Variants of a nanobody against a DUF559 domain-containing protein

The target was a DUF559 domain-containing protein from Alphaproteobacteria.

Target sequence: MPIATARTLRKRLTPQEARLWVQLRQLKSRGYHFRRQAPIGRYIVDFVCFGAKIVIEADGGQHGMPDGIAADQQRDAFLRGEGFRVLRFWNSDIDRHFDGVMQTVLDALPPPPVRPD

Starting nanobody, numbered sequentially rather than by an antibody scheme: QLQLVESGGGLVQAGGSLRLSCTASGFTNSMGWFRQGPGKEREFVASIPRIGGYTYYADSVKGRFTISRDNAKNTLYLQMNSLKSEDTAVYYCAASTRAFGTEVGEFAYWGKGTRVTVSS

Predicted structure:
Amino acid sequence: MPIATARTLRKRLTPQEARLWVQLRQLKSRGYHFRRQAPIGRYIVDFVCFGAKIVIEADGGQHGMPDGIAADQQRDAFLRGEGFRVLRFWNSDIDRHFDGVMQTVLDALPPPPVRPD
Amino acid sequence: QLQLVESGGGLVQAGGSLRLSCTASGFTNSMGWFRQGPGKEREFVASIPRIGGYTYYADSVKGRFTISRDNAKNTLYLQMNSLKSEDTAVYYCAASTRAFGTEVGEFAYWGKGTRVTVSS
Repeated sequence: MPIATARTLRKRLTPQEARLWVQLRQLKSRGYHFRRQAPIGRYIVDFVCFGAKIVIEADGGQHGMPDGIAADQQRDAFLRGEGFRVLRFWNSDIDRHFDGVMQTVLDALPPPPVRPD
Repeated sequence: QLQLVESGGGLVQAGGSLRLSCTASGFTNSMGWFRQGPGKEREFVASIPRIGGYTYYADSVKGRFTISRDNAKNTLYLQMNSLKSEDTAVYYCAASTRAFGTEVGEFAYWGKGTRVTVSS
């Protein structure tokens, strides 16, 4: 497993991550401040909005492999235990069904916090 | 392990309706319905994310079938209207580890299926 240093040296986004980032950074105007490659516990997540408690992950991987599924479930269970909603997408779906992927993200966003007057 | 149990299949005349249900034993992300007709490969019918997003339908069922879910009951539904003989198949409930999916290979968990037979 690559250490955090190896992930830091790979600062370029994959094409799928770049596509997502273009949309996610625009949400700042609506009060949603996404960060890239952010640590949560022992994990580095692709995107997180701490205020909305949402993690977004773009994955390339082998479909149907039991070891990969178990590792993803373990990571996602930890993140959910920390209070995050985790939205994980295959890269192939980001490529072929991007509107559906983004609609899923948008519909999962809670209203931004309202400051009391 | 996550278990999926379908129900609601049966024999129905063409033009009729059936409602399929699938109860999940725990947390699920995107879910879907697939079907396998006699001598055919398993094919996508419909999928739905856990919250919001788009529902997706195979072209052959669009306008006739409606997928829905009740997360409080861990239950997925498929309302099938205007049934045709071509809809005869074993229908499978499926769940993904991902928030989105429309292909067989994207779903990690499967029910045993419920048979739907549409008579002419």

All structures and binding effects here are model predictions, and experiments might show something different.

Design 1. The change R98W, in the binder's CDR3 loop, was far inferior to the starting design by the score. Arg98 had formed salt bridges with target Asp59 and Asp72 and had lain against target Arg88, Phe89 and Trp90, despite sharing a charge with Arg88. With tryptophan, the binder could not be placed reliably on the target. The broad, rigid indole may have been too large for this partly acidic site. The starting design remained the parent, the best design so far and the base for the next change.

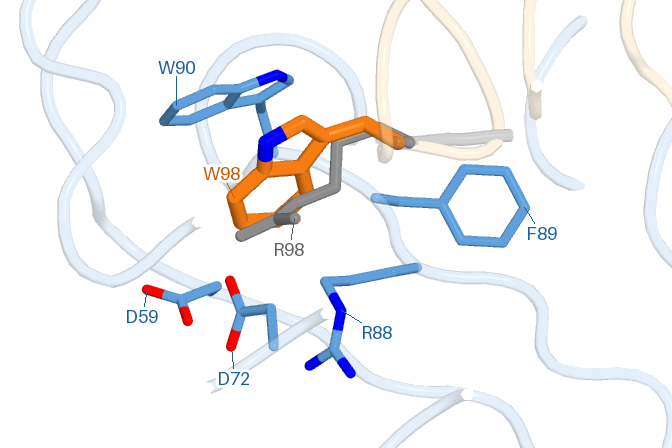
R98W beside target Asp59, Asp72, Arg88, Phe89 and Trp90, with the old side chain in gray, the new one in orange and target residues in blue. Each close-up shows one of several predicted models, with close polar atoms joined by dashes; the description keeps to bonds found in a majority of the models.

Design 2. A99Q, at the next CDR3 position, was predicted to destabilize the complex severely and was dropped. Ala99 had rested against target Leu87 and Phe89 while its backbone hydrogen-bonded to the backbone of target Arg88. The glutamine variant gave no dependable binding arrangement. Pairing with a target strand draws the main chains close together, which probably left little room for a longer side chain.

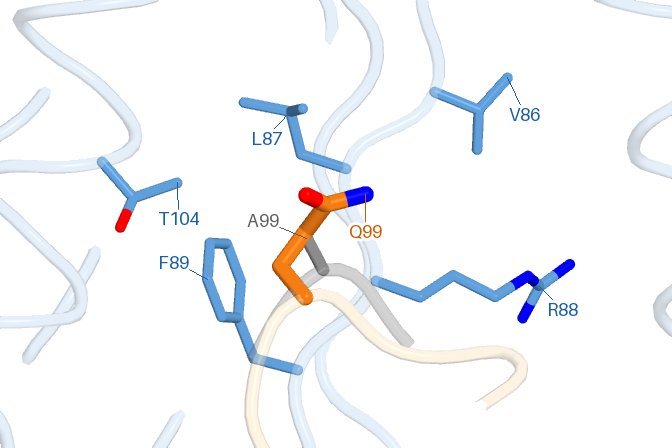
A99Q with target Val86, Leu87, Arg88, Phe89 and Thr104.

Design 3. In CDR1, F27Y was level with the parent by the score. Both the old phenylalanine and the new tyrosine leaned on Arg80, in a target helix. The ring seemed to supply that contact, with no evident gain from the added hydroxyl, and Phe27 stayed.

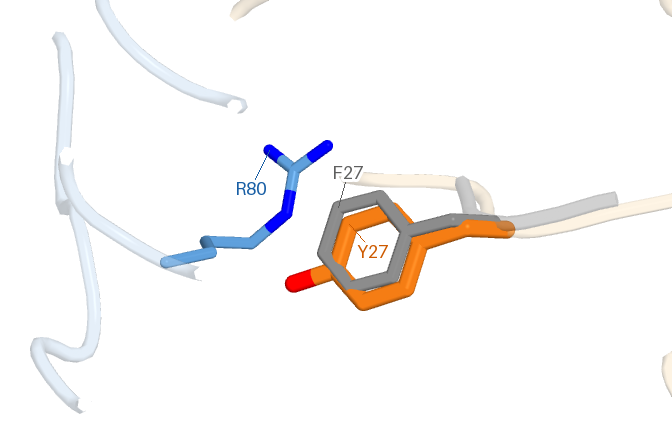
F27Y next to target Arg80.

Design 4. The CDR2 change Y54H left the predicted stability of the complex about the same and was not carried forward. Tyr54 had covered target Asp99, Gly100 and Gln103 along a helix, whereas the smaller histidine reached only Gln103. The hydrogen bond from the backbone of binder Gly53 to target Asp107 also disappeared. In exchange, binder Ile51 met target Ala108, and binder Tyr56 settled against target Gly100 and hydrogen-bonded to its backbone. These gains may have offset the losses.

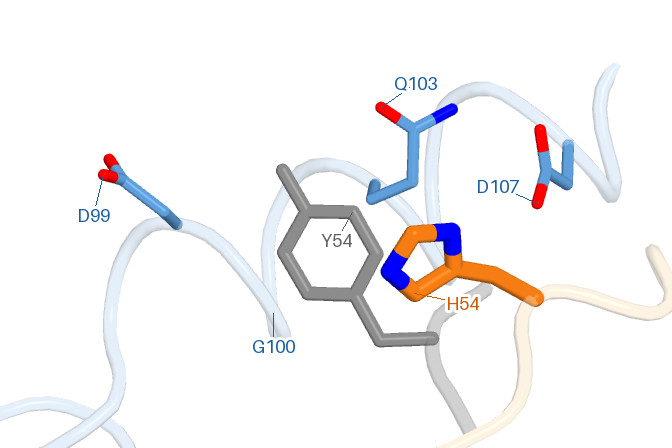
Y54H alongside target Asp99, Gly100, Gln103 and Asp107.

Design 5. By the score, G52L in CDR2 was far inferior to the parent, which kept its glycine. Gly52 had only grazed target Asp107, yet the leucine variant had no reliable position on the target. So faint a contact did not explain so large an effect. Glycine can adopt backbone angles that are unfavorable for other residues, so leucine may have distorted the loop, or it may simply have lacked space.

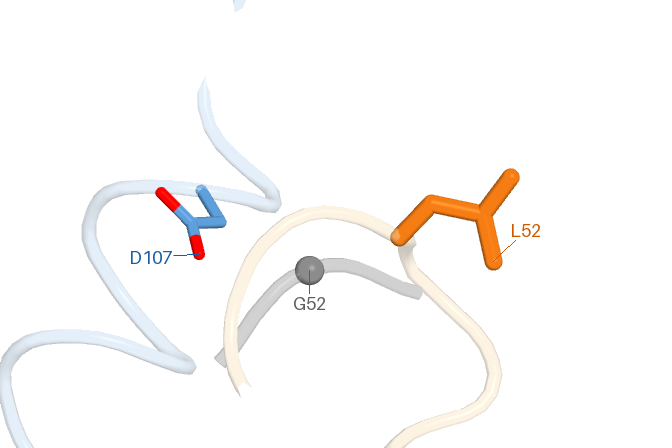
G52L near target Asp107.

Design 6. P49G, earlier in the same loop, was predicted to destabilize the complex and was set aside. Pro49 had made marginal contact with target Thr104, and glycine made no consistent contact with the target. Farther along the loop, binder Gly53 lost its backbone hydrogen bond to target Asp107. This suggested that the rigid proline helped hold CDR2 in a shape that suited the target helix.

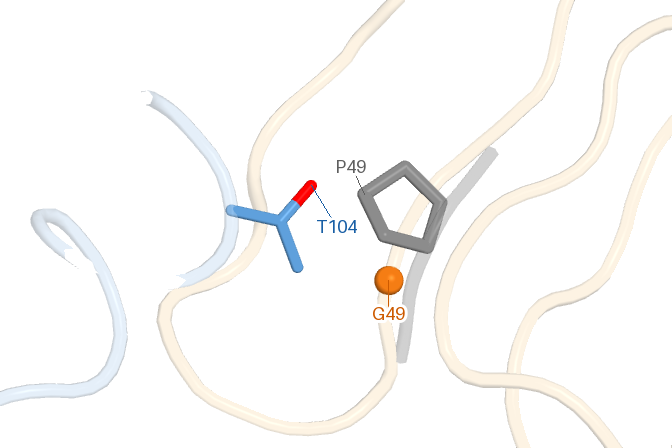
P49G with target Thr104.

Design 7. R98Q in CDR3 came out about even with the parent by the score, so Arg98 was retained. Glutamine gave up the salt bridges to target Asp59 and Asp72, but it hydrogen-bonded to Asp59 and to the backbone of target Phe89, and it still lay against target Arg88 and Trp90. Being neutral, it also removed the like-charge pairing with Arg88. A positive charge therefore appeared dispensable here if the side chain could still pack and form hydrogen bonds.

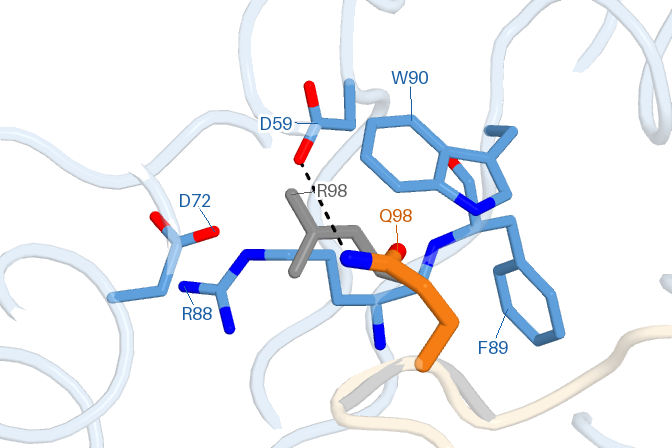
R98Q among target Asp59, Asp72, Arg88, Phe89 and Trp90.

Design 8. At the end of CDR3, Y109L was inferior by the score and was not kept. Tyr109 had hydrogen-bonded to Gln73 in a target helix. Leucine, which is shorter and has no polar group on its side chain, found no lasting partner on the target. Binder Thr97 came to rest against Gln73 instead, but that apparently did not replace what the tyrosine had provided.

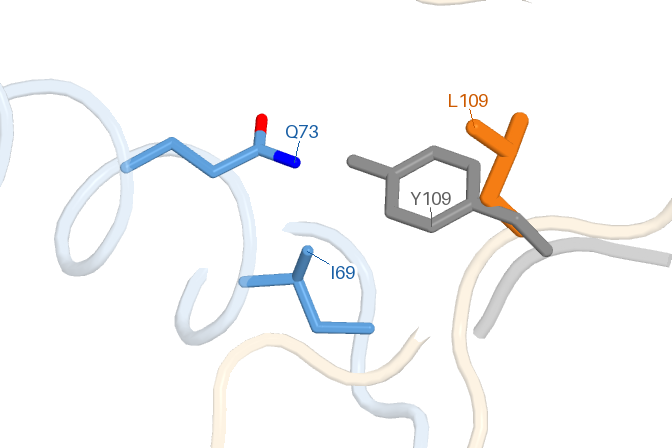
Y109L near target Ile69 and Gln73.

Design 9. R98Y in CDR3 was predicted to stabilize the complex, and this design became the parent. Tyrosine replaced the arginine's salt bridges with hydrogen bonds to the same target residues, Asp59 and Asp72, and it packed against target Asp59, Arg88, Phe89 and Trp90. Elsewhere, binder Asn29 gained a hydrogen bond to the backbone of target Val86. Tyrosine plausibly suited the mixed character of the site, offering a hydroxyl to the acids and a ring to the aromatic residues without putting a positive charge beside Arg88. It had more packing surface than glutamine and less bulk than tryptophan.

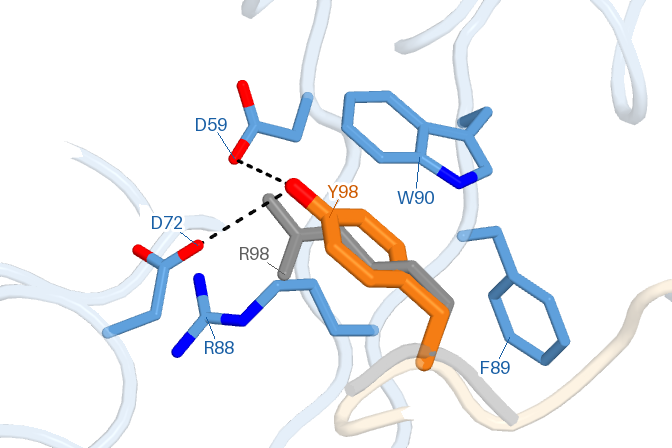
R98Y among target Asp59, Asp72, Arg88, Phe89 and Trp90.

Design 10. Y98G was inferior to the new parent by the score, and Tyr98 stayed. Removing the side chain erased the hydrogen bonds to target Asp59 and Asp72 and reduced the packing to a slight brush with target Arg88. The bond from binder Asn29 to target Val86 went as well. Binder Tyr56 gained contact with target His97, and binder Glu106 formed a hydrogen bond to target Ser92, but these seemed too little to make up for the emptied site.

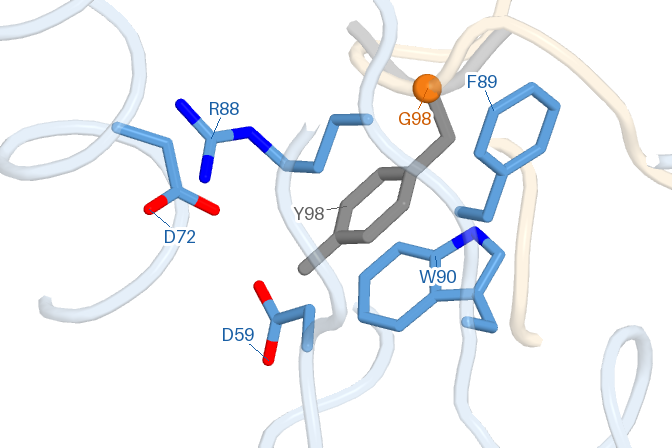
Y98G with target Asp59, Asp72, Arg88, Phe89 and Trp90.

Design 11. The CDR3 change F100N was predicted to destabilize the complex greatly and was discarded. Binder Phe100 had nestled against target Phe89, Asp93, His97 and Gly100, whereas asparagine held on to Phe89 alone. Binder Asn29 again lost its bond to the target Val86 backbone. A small polar amide probably could not fill the space that the phenyl ring had occupied between the target strand and the neighboring helices.

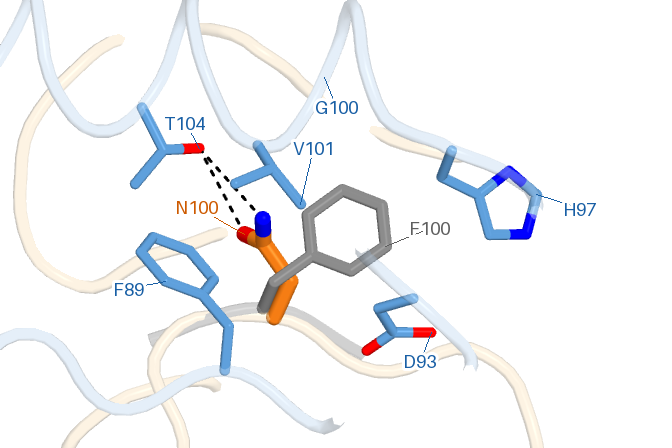
F100N with target Phe89, Asp93, His97, Gly100, Val101 and Thr104.

Design 12. T97N, also in CDR3, made no appreciable difference by the score. Thr97 had made only glancing contact with target Gln73, Asp76 and Arg88. Asparagine did likewise and added an equally faint touch on target Ile69. Neither small polar residue seemed to contribute much to the interface, and the parent kept threonine.

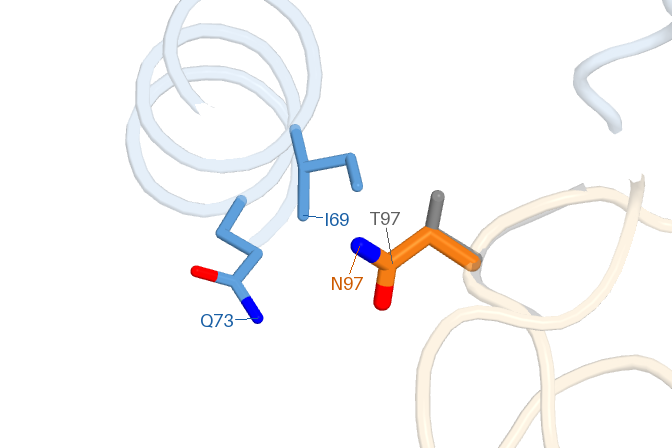
T97N near target Ile69 and Gln73.

Design 13. With F100Q, the design was inferior by the score, and the parent was unchanged. Glutamine merely skimmed target Trp90 and Asp93, in place of the ring's packing against target Phe89, Asp93, His97 and Gly100. The hydrogen bond between binder Asn29 and target Val86 was also absent. The penalty was smaller than with asparagine, for reasons the contacts did not reveal, but both results suggested that an amide was a poor substitute for the hydrophobic ring.

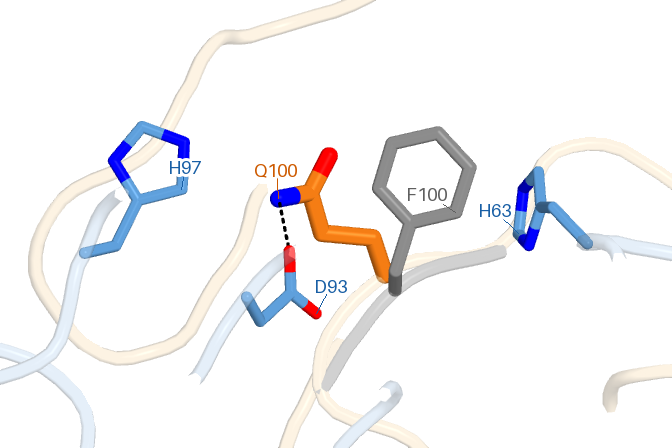
F100Q with target His63, Asp93 and His97, the old binder laid onto the new pose.

Design 14. F100D was predicted to destabilize the complex strongly, so Phe100 was again retained. No trustworthy bound structure emerged to compare with the parent's. Aspartate lacked the ring's nonpolar surface, and in the parent's arrangement it would have put a negative charge near target Asp93. Lost packing, charge repulsion and the cost of shielding a carboxylate from water could all have contributed.

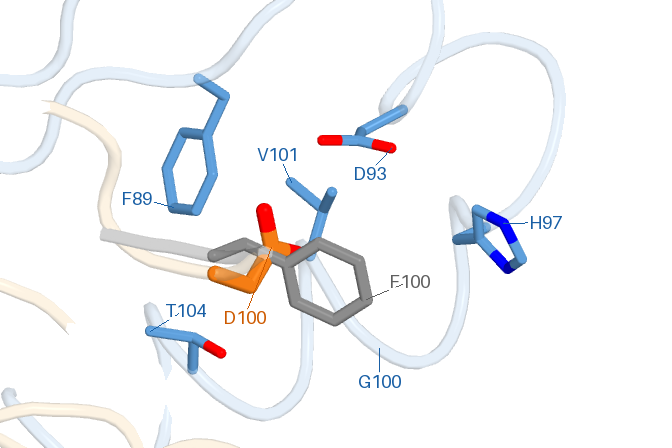
F100D laid onto the earlier design's pose, with target Phe89, Asp93, His97, Gly100, Val101 and Thr104.

Design 15. Later in CDR3, E106Y was far inferior by the score and was not adopted. Glu106 had lain against target His63 and Trp90, close to the like charge of target Asp93. Tyrosine removed that charge pairing and still met Trp90, but it lost His63, and binder Asn29 lost its bond to target Val86. These contacts only partly accounted for the size of the effect. The bulkier ring may have shifted the way the loop sat on the target, outweighing any relief from repulsion.

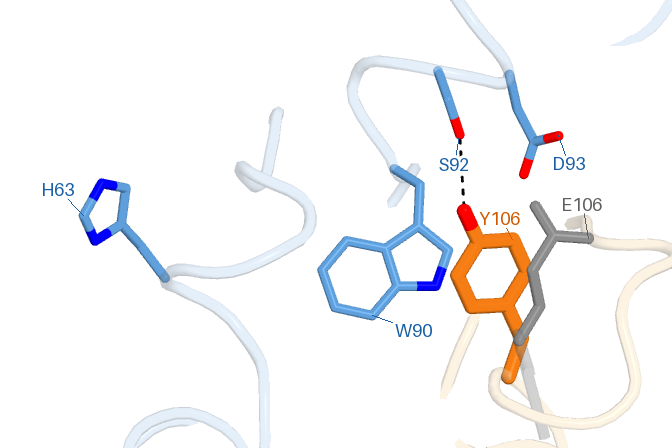
E106Y beside target His63, Trp90, Ser92 and Asp93.

Design 16. N29D in CDR1 was superior by the score and was carried forward along with R98Y. Asn29 had hydrogen-bonded to the backbone of target Val86, whereas aspartate formed a salt bridge with the adjacent target Arg85. Binder Phe100 also extended its packing to target Val101. Since asparagine and aspartate are nearly the same size, the gain most likely came from placing a negative charge near the arginine, perhaps helped by closer seating of CDR3.

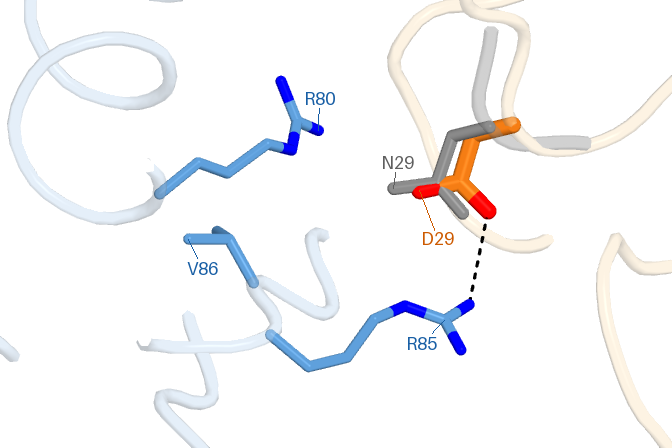
N29D with target Arg80, Arg85 and Val86.

Design 17. The neighboring CDR1 change S30V was predicted to stabilize the complex, and it joined R98Y and N29D in the parent. Neither serine nor valine had a persistent contact with the target, so the contacts did not explain the result. The branched, hydrophobic valine might have steadied the loop within the nanobody itself, but that remained a conjecture.

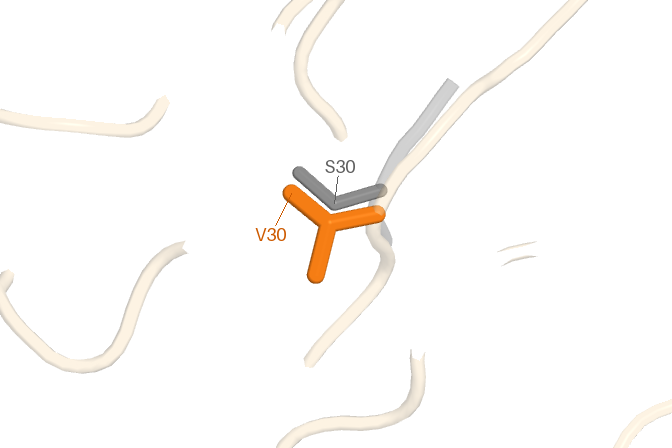
S30V, with no target residue close enough to be drawn.

Design 18. G105S in CDR3 was predicted neither to stabilize nor to destabilize the complex noticeably. Gly105 had lightly brushed His63 and Gly64 in a target loop, and serine had no regular contact with the target. Those light touches appeared to matter little, and the parent kept glycine.

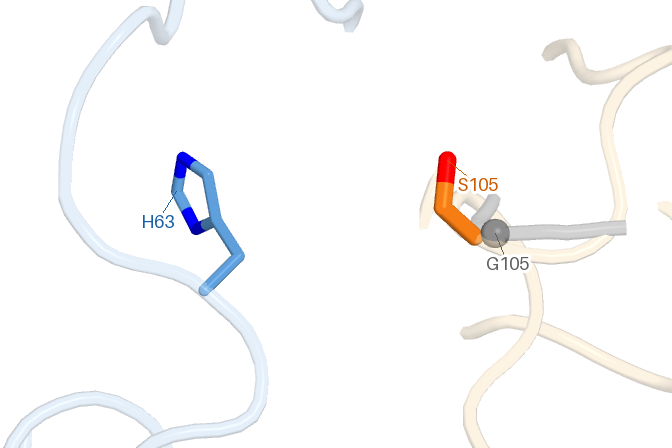
G105S near target His63.

Design 19. Near the end of CDR3, A108M was comparable to the parent by the score and was not taken forward. Ala108 had made no sustained contact with the target, and the longer methionine only just reached target Ile69. Extra hydrophobic surface seemed to offer little at this edge of the interface.

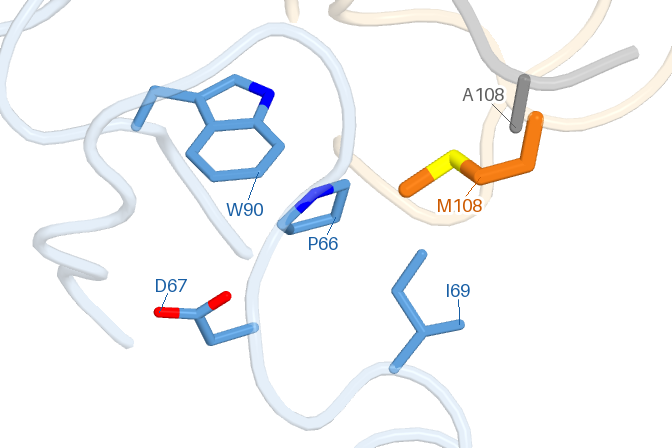
A108M with target Pro66, Asp67, Ile69 and Trp90.

The best design overall was design 17, which carried N29D, S30V and R98Y. It was far superior to the starting design by the score, and its interface was predicted with confidence.

Final sequence: QLQLVESGGGLVQAGGSLRLSCTASGFTDVMGWFRQGPGKEREFVASIPRIGGYTYYADSVKGRFTISRDNAKNTLYLQMNSLKSEDTAVYYCAASTYAFGTEVGEFAYWGKGTRVTVSS

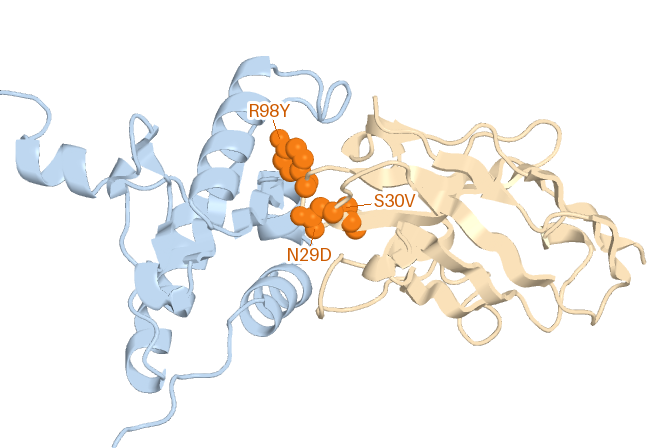
The whole final complex, with the target in pale blue, the binder in pale orange and the side chains changed by N29D, S30V and R98Y as orange spheres.

Taken together, the predictions favored a binder whose CDR3 fitted closely against the target strand running from Leu87 to Trp90. At binder position 98, tyrosine was the best residue tried, and in the final complex it hydrogen-bonded to target Asp59 while lying against target Arg88, Phe89 and Trp90. Position 99 favored the small alanine, whose backbone paired with that of target Arg88. Position 100 favored the hydrophobic ring of phenylalanine, set among target Phe89, Asp93, His97, Gly100 and Val101. Glutamate was preferred to tyrosine at position 106, against target His63 and Trp90, even with target Asp93 nearby. Binder Glu103 formed a salt bridge with target Arg96, though no change tested its importance.

Around this core, the predictions favored keeping binder Pro49 and Gly52, probably to preserve the CDR2 shape that brought the Gly53 backbone to target Asp107. They accepted either ring tried at binder position 27, against target Arg80, and at position 54, against target Gln103. They also favored aspartate at binder position 29, valine at 30 and tyrosine at 109. The structural basis for these preferences was less certain, since Val30 had no steady target partner, and neither the Asp29 salt bridge to target Arg85 nor the Tyr109 hydrogen bond to target Gln73 appeared among the contacts of the final complex.

The changes to avoid in the binder, according to the predictions, were tryptophan or glycine at 98, a long side chain such as glutamine at 99, an amide or acid at 100, tyrosine at 106, glycine at 49, and leucine at 52 or 109.